The target is a family 2 glycosyltransferase from Actinoplanes, possibly a single domain of the full protein. Its binding site consists of a β-strand available for backbone pairing and a largely hydrophobic surface beside it, formed by strand and helix residues.

Target sequence: MLISVVVPVYNEEHFLRACLDAILRQHEPVHEIVVVDNGSDDATPRILDEYAGRVTILHEPRRGVQHARNRGLDAATGDVLGRIDADTR

The starting design is a 70-residue minibinder: DEEEIEELESRLREMKDELARRRGEALRITFSIRPRKGEDNAELMKILLRFMLRAIEDILEELLEEAEEQ

The two are predicted to dock like this:
Amino acid sequence: MLISVVVPVYNEEHFLRACLDAILRQHEPVHEIVVVDNGSDDATPRILDEYAGRVTILHEPRRGVQHARNRGLDAATGDVLGRIDADTR
Amino acid sequence: DEEEIEELESRLREMKDELARRRGEALRITFSIRPRKGEDNAELMKILLRFMLRAIEDILEELLEEAEEQ
């Protein structure tokens, strides 16, 4: 069984590191983590660079959570898909 | 195990309430799970559900620690 976790993100610099670290700390192996940056203009892109090599980073410049979700779901290759996102605005 | 899931969900609600008190605003974390190939497997979906709930618990713990440092 291959688990893919999709994380669409837009301007959530205070959530992102906690989220990725939590997924990476799980005892059950994850097949892939697909993070989709929906055109963030805060520290989100810089934080994502710290995870290069451990997560798949995609960019979706078209504003709208549905676009980022679709980009991540289309790229995911696992047997089951989990999606986590947050909204603090 | 359904009891473990219910305990996790109860703890997550408490942590979300505490985080909202410390920040003065609610943080909405949403998640969903689904099979990619359209095949339902209840046991695999339960494993993924537990995975997601534990990950959310860890997220909330980290955010609560950060809020205390502010």
């Amino acid at each position: 069984m291959l688990i893919s976790v999709v994380v669409p993100v837009y301007n959530e610099e205070h959530f992102l590191r906690a989220c990725l670290d939590a997924i990476l700390r799980q005892h059950e192996p994850v097949h892939e983590i697909v993070v989709v940056d929906n055109g963030s203009d805060d520290a989100t892109p810089r934080i994502l660079d710290e995870y290069a090599g451990r997560v798949t980073i995609l960019h979706e410049p078209r504003r709208g959570v549905q676009h980022a979700r679709n980009r991540g779901l289309d790229a995911a290759t696992g047997d089951v898909l989990g999606r986590i996102d947050a909204d603090t605005r | 195990d359904e009891e473990e899931i219910e305990e996790l969900e109860s703890r997550l609600r408490e942590m979300k309430d505490e985080l909202a008190r410390r920040r003065g605003e609610a943080l909405r974390i949403t998640f969903s799970i689904r099979p990619r190939k359209g095949e339902d497997n209840a046991e695999l979906m339960k494993i993924l559900l537990r995975f997601m709930l534990r990950a959310i618990e860890d997220i909330l713990e980290e955010l609560l620690e950060e809020a205390e440092e502010q």

The binder's strand pairs with the target from Leu81 to Asp87, while its second helix lies across target residues including Ile3, Phe15, Ala18 and Ile84. All structures and binding effects described here are predicted rather than measured. Each mutant is made from, and compared with, the best design so far, called the incumbent.

Carrying Phe51→Tyr in its second helix, the binder is predicted to bind less well than the starting design. Phenylalanine rests against target Gln26 and Glu28; tyrosine keeps these contacts and also reaches Val30. The added hydroxyl finds no hydrogen-bond partner on the target, so it may lose contact with water without compensation.

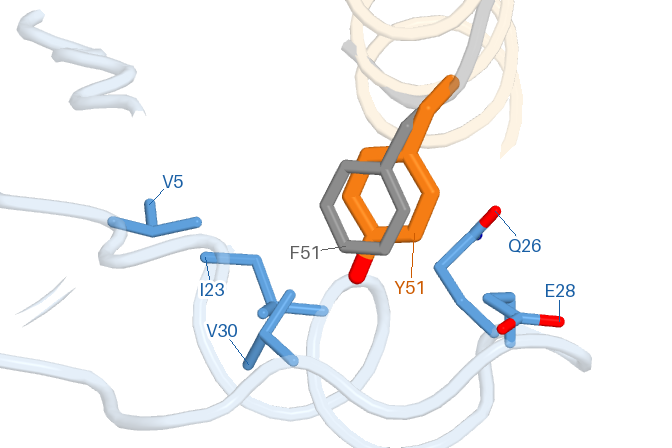
Phe51→Tyr near target Gln26, Glu28 and Val30, with the old side chain in gray, the new one in orange and target residues in blue. In every panel, a dashed line is a polar contact in that particular model; only those that persist from model to model count as bonds in the text.

Together, Leu27→Tyr, Leu48→Lys, Met52→Asp and Ile59→Asp strongly disfavor predicted binding. The original side chains cover, respectively, target Thr88; Ile3 and Val80; Gly82 through Ile84; and Phe15, Ala18 and Cys19. The mutant cannot be placed reliably on the target. Burying charges against mostly nonpolar surfaces is a likely cause, though no single mutation can be blamed.

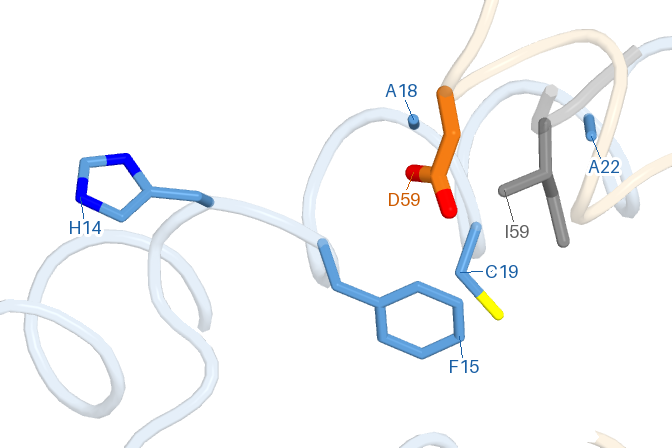
Ile59→Asp, with the mutant laid onto the incumbent's pose, near target Phe15, Ala18 and Cys19.

For predicted binding, Leu44→Phe is beneficial, and this mutant becomes the incumbent. Both side chains lie against target Met1 from the second helix, and binder Leu27 now also touches target Ala86. The ring may fit the flexible methionine better, but the similar contacts leave the reason uncertain.

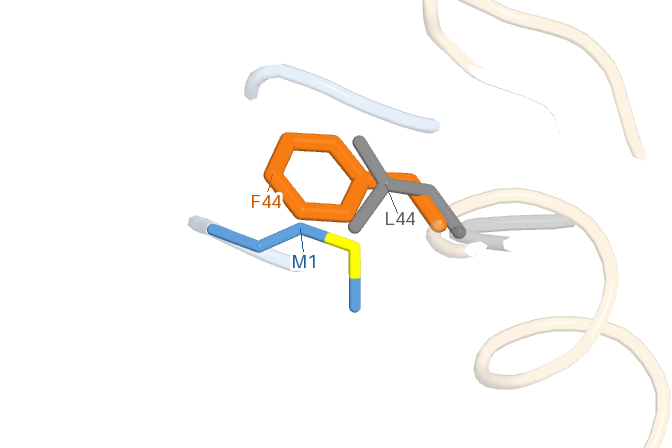
Leu44→Phe beside target Met1.

With Arg34→Gln and Phe44→Asp, the binder likely ranks above the incumbent, and both mutations are carried forward. In the strand, glutamine gives up arginine's contact with target Leu73 but retains the packing and backbone hydrogen bond with Leu81. Aspartate still touches target Met1, so an aromatic ring is evidently dispensable there. Removing a charge from beside the leucines may help, although the two mutations cannot be judged separately.

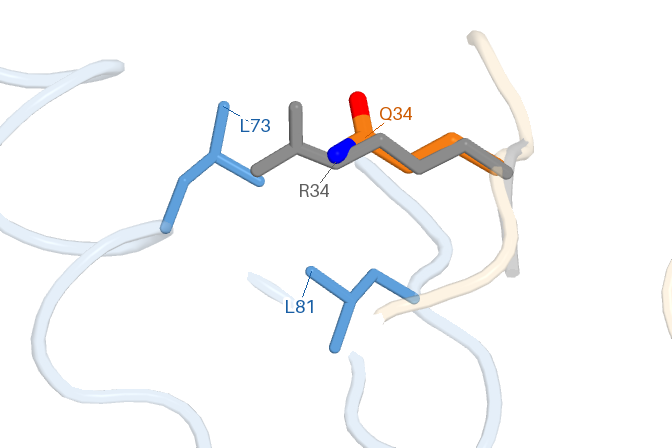
Arg34→Gln with target Leu73 and Leu81.

Introduced into the second helix, Met45→Tyr greatly compromises the predicted affinity. Methionine lies against target Val80, whereas tyrosine makes no persistent contact with the target, and binder Phe31 loses Ile84 as well. A flexible chain can probably settle against the valine in a way that a rigid ring cannot.

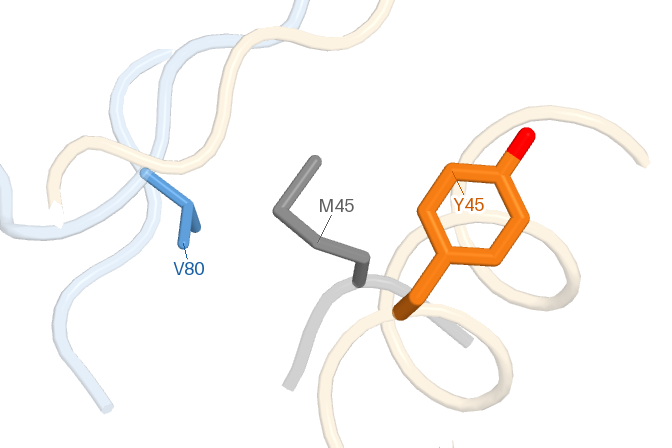
Met45→Tyr near target Val80.

Carrying Phe51→Lys, the binder is severely impaired in modelled binding. In the incumbent, the ring now spans target Ile3, Val5, Ile23, Gln26, Glu28 and Val30. Lysine packs against only Ile3 and Gln26, while forming hydrogen bonds to Gln26 and the Glu28 backbone. These polar bonds apparently cannot repay the loss of hydrophobic coverage.

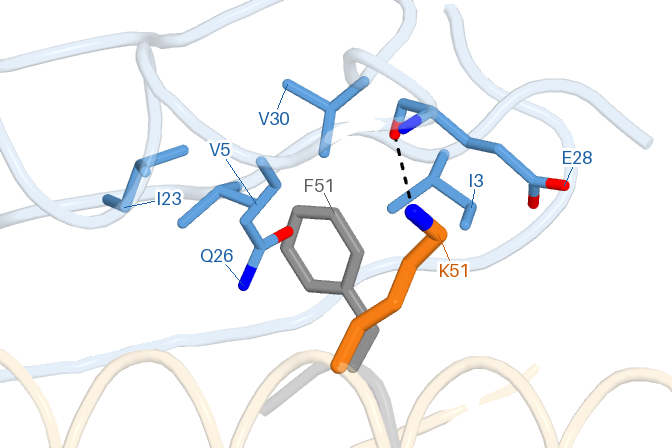
Phe51→Lys among target Ile3, Val5, Ile23, Gln26, Glu28 and Val30.

Within the same helix, Met45→Phe and Leu48→Asn strongly disfavor computed binding. Phenylalanine, like tyrosine before it, fails to hold methionine's contact with target Val80. Leucine covers target Ile3, Val80 and Gly82, but the polar asparagine retains only Val80. Either loss could matter, as both strip nonpolar packing from the same patch.

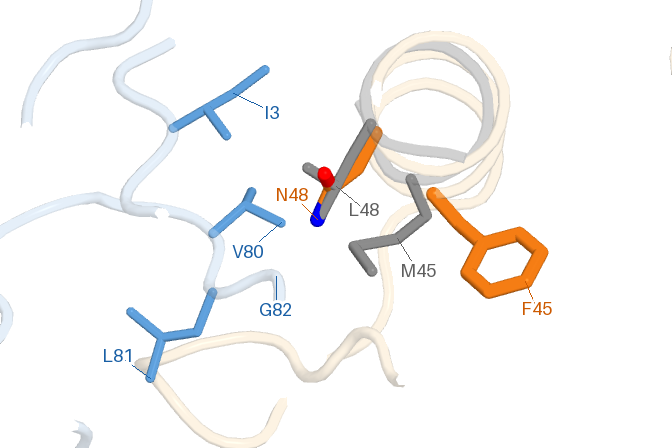
Leu48→Asn and Met45→Phe near target Ile3, Val80 and Gly82.

For predicted binding, the combination of Leu27→Phe and Phe51→Trp is highly detrimental. Position 27 keeps its contacts with target Ala86 and Thr88, but its binder neighbors Glu25 and Ala26 lose their hold on Thr88 and Arg89. Tryptophan hydrogen-bonds to the target's Glu28 backbone yet no longer reaches Ile3. Extra bulk at either position may disturb the fit.

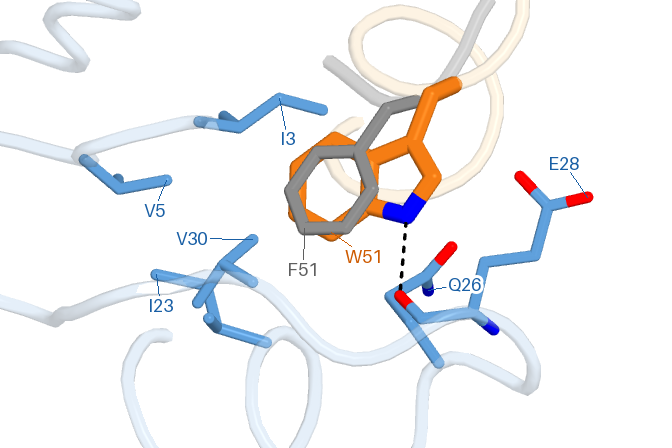
Phe51→Trp among target Ile3, Val5, Ile23, Gln26, Glu28 and Val30.

With Arg23→Ala and Ile29→Leu, the design likely ranks below the incumbent as a binder. Arginine, in the first helix, only grazes target His14, and alanine has no lasting contact. Leucine keeps isoleucine's contact with target Phe15 and adds Ala86, but the binder's backbone bond from Ala26 to target Arg89 disappears. β-Branched isoleucine may support the strand better, though the loss of arginine could also contribute.

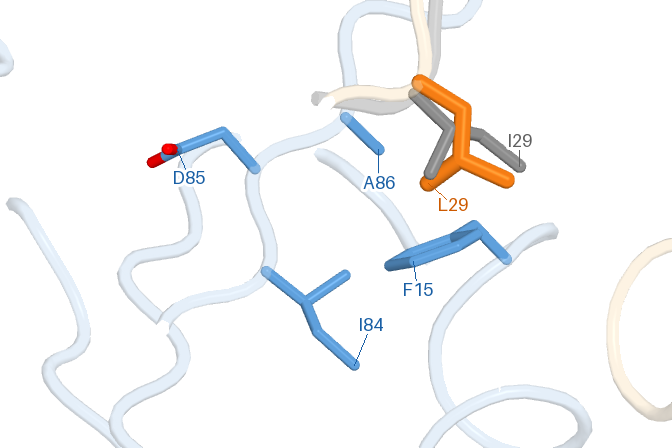
Ile29→Leu near target Phe15, Ile84 and Ala86.

Introduced together, Thr30→Asn, Phe31→Tyr, Ile59→Thr and Glu62→Gln improve the predicted affinity, and all four enter the incumbent. Asparagine preserves threonine's hydrogen bonds with target Asp85, and tyrosine touches Ile84 more lightly than phenylalanine did. Threonine, β-branched like isoleucine, still meets target Phe15, Ala18 and Cys19. Glutamine stays against target Ala18, adds a hydrogen bond to its backbone and removes a negative charge near Asp21. That change is chemically plausible as a source of the gain, but none of the four is isolated.

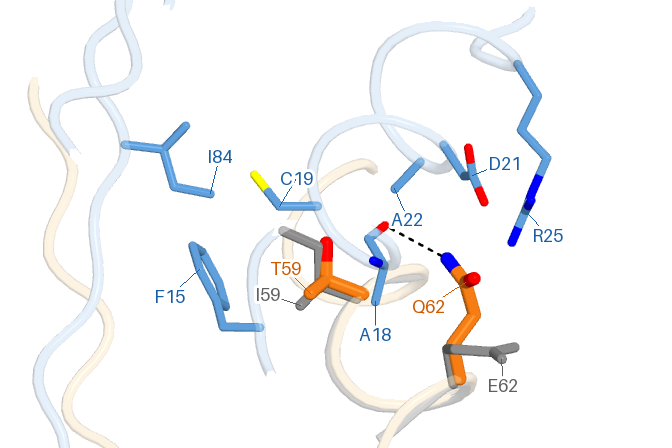
Ile59→Thr and Glu62→Gln near target Phe15, Ala18, Cys19 and Asp21.

Carrying Arg54→Ile and Gln62→Thr, the binder is essentially unchanged in predicted binding, so the incumbent stays. Isoleucine packs against target Gln26, which arginine merely brushes. Threonine keeps the contact with target Ala18 but loses the hydrogen bond. The effects may cancel, or both may be small.

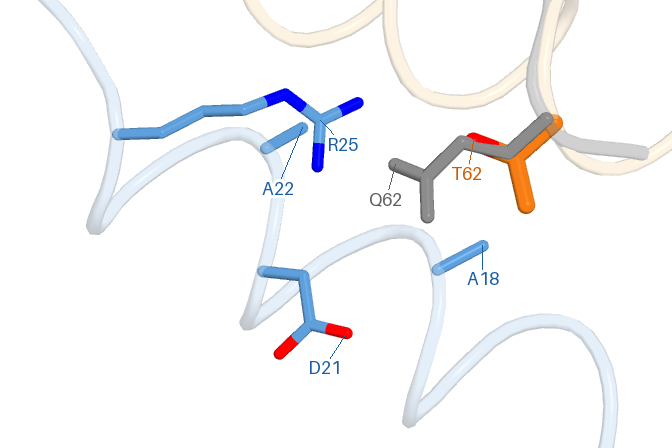
Gln62→Thr near target Ala18, Asp21 and Ala22.

Glu25→Arg, in the loop before the binder's strand, favors predicted binding and is carried forward. Both side chains rest against target Thr88, and binder Tyr31 now packs more closely against Ile84. No new salt bridge appears. A positive charge may suit this acidic target, but the local contacts do not explain the gain.

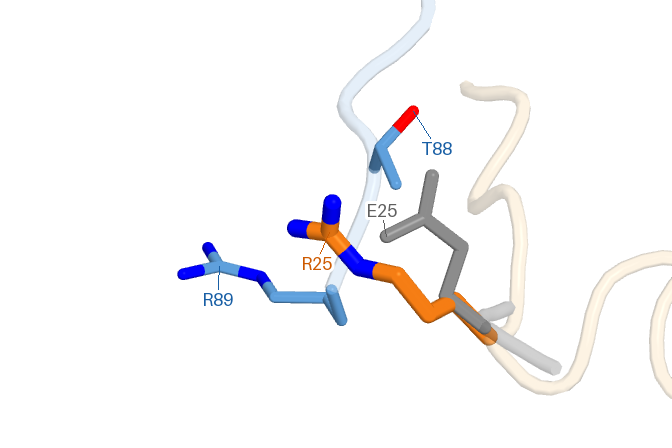
Glu25→Arg beside target Thr88 and Arg89.

For computed binding, Ile56→Val is detrimental. Isoleucine reaches from the second helix to target Ile84, whereas valine, one carbon smaller, scarcely makes contact. Binder Tyr31 also loses its packing against Ile84, which suggests that the longer side chain holds a small hydrophobic cluster together.

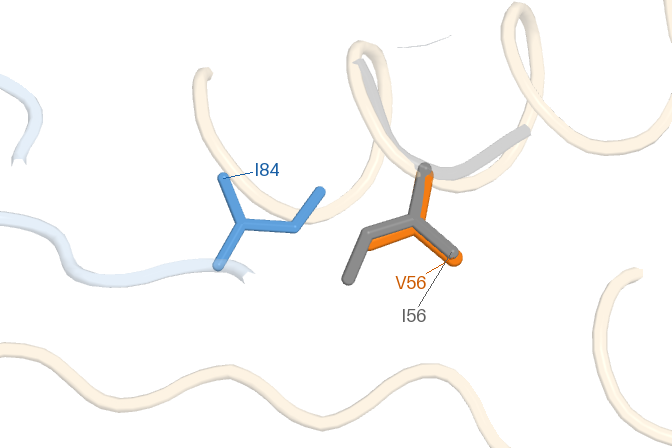
Ile56→Val beside target Ile84.

With Arg28→Phe, Ser32→Glu, Phe51→Asp and Arg54→Ile, the binder likely ranks below the incumbent. Phenylalanine at 28 keeps the backbone pairing with target Asp87 but forfeits arginine's salt bridge to it. Glutamate converts serine's hydrogen bond with target Arg83 into a salt bridge, while isoleucine loses even the light touch on Gln26. Aspartate trades all the packing of Phe51 for a backbone hydrogen bond with target Gln26. Given the earlier lysine mutant, that trade is a likely contributor.

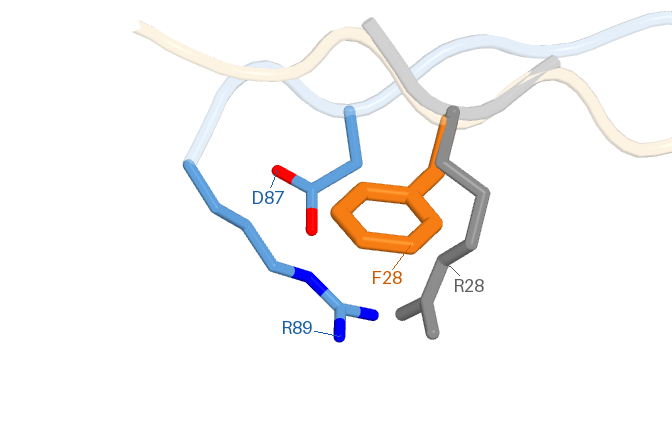
Arg28→Phe beside target Asp87 and Arg89.

Introduced alone, Ser32→Glu leaves the predicted affinity about the same and is not retained. The salt bridge with target Arg83 again replaces serine's hydrogen bond, and the backbone pairing persists, but binder Leu48 loses contact with Leu81 and Gly82. Ion pairs compete with water and may offer little advantage over an existing hydrogen bond.

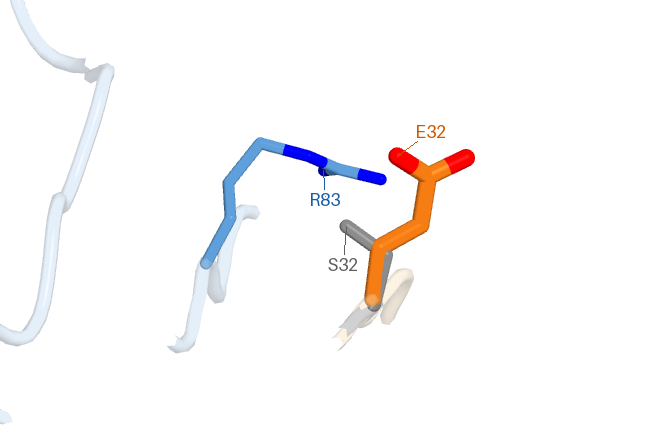
Ser32→Glu beside target Arg83.

Carrying Ala55→Gly, the binder is greatly impaired in predicted binding. Alanine lightly touches target Ala22, Ile23 and Gln26, and glycine loses only Ile23 from this set. Farther away, however, the binder's Arg28 loses its salt bridge to target Asp87 and its Ile29 leaves Phe15. Glycine probably destabilizes the second helix and leaves a small void, costing more than the sparse contacts would suggest.

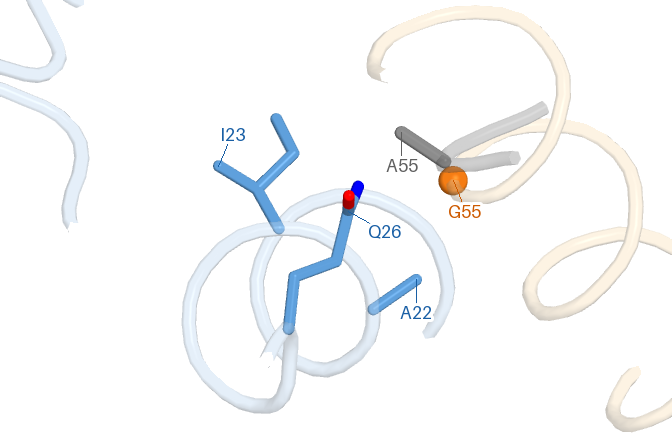
Ala55→Gly near target Ala22, Ile23 and Gln26.

Arg36→Leu, in the loop after the binder's strand, has a roughly neutral influence on modelled binding and is not retained. Arginine hydrogen-bonds to the backbone of target Thr77 and Gly78. Leucine gives up those bonds, adds packing against target Ala76 and Val80, and keeps the backbone pairing with Asp79, which binder Lys37 now joins. The new contacts seem to balance those lost.

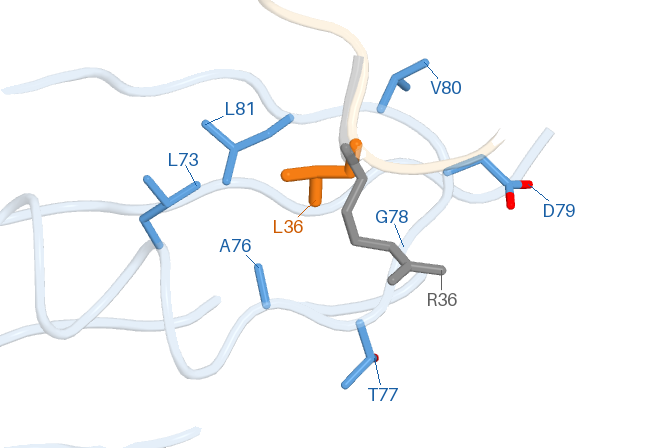
Arg36→Leu near target Ala76, Thr77, Gly78, Asp79 and Val80.

For predicted binding, Arg28→Ser combined with Ile56→Val is detrimental. Serine preserves the backbone bond with target Asp87, but loses both the salt bridge and the proximity to the like-charged Arg89. Valine again falls short of target Ile84. Because Ile56→Val is unfavorable alone, the cost of removing the arginine remains uncertain.

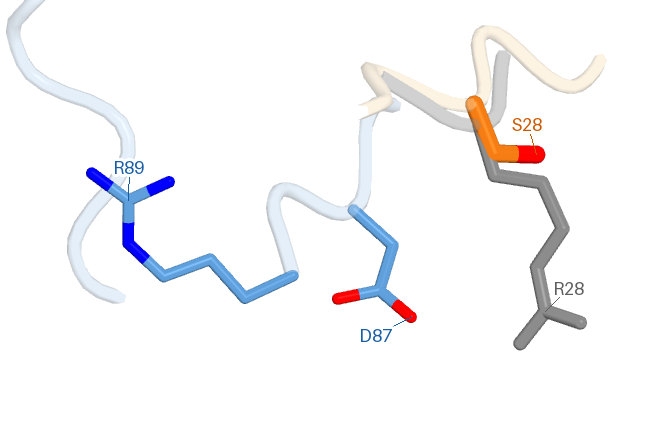
Arg28→Ser beside target Asp87 and Arg89.

The best design overall carries Glu25→Arg, Thr30→Asn, Phe31→Tyr, Arg34→Gln, Leu44→Asp, Ile59→Thr and Glu62→Gln. It is predicted to bind far better than the starting design, with a confidently modelled interface.

Final sequence: DEEEIEELESRLREMKDELARRRGRALRINYSIQPRKGEDNAEDMKILLRFMLRAIEDTLEQLLEEAEEQ

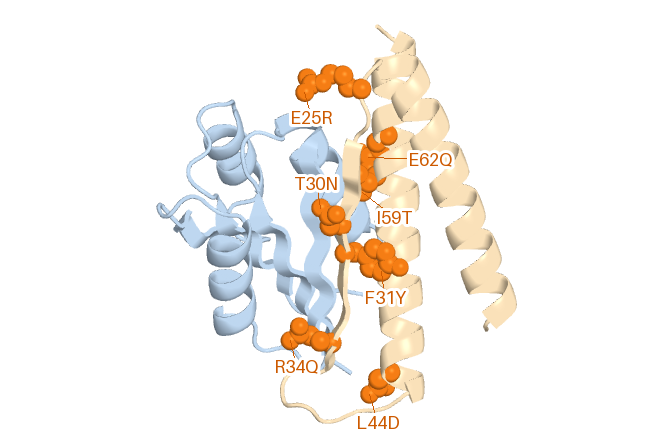
The final complex, with the target in pale blue, the binder in pale orange and side chains that differ from the start as orange spheres.

Against this target, the predictions favor a strand that pairs along the backbone from Asp79 to Arg89, backed by a helix with closely fitted nonpolar side chains. Binder position 51 prefers phenylalanine against target Ile3, Ile23 and Val30; every mutant with tyrosine, tryptophan or a charge there fares worse. Position 45 prefers flexible methionine against target Val80, position 55 alanine over glycine, and position 56 isoleucine long enough to reach target Ile84. Binder Leu27, Ile29, Leu48 and Met52 also appear worth keeping, although they are altered only in combinations.

The predictions allow more freedom elsewhere. The binder accepts serine or glutamate at 32 opposite target Arg83, arginine or leucine at 36, aspartate at 44, and neutral polar residues at 34, 59 and 62, and it favors arginine over glutamate at 25. They count against placing charges on the hydrophobic patch, substituting bulkier rings for side chains that already fit, and giving up packing to gain a hydrogen bond.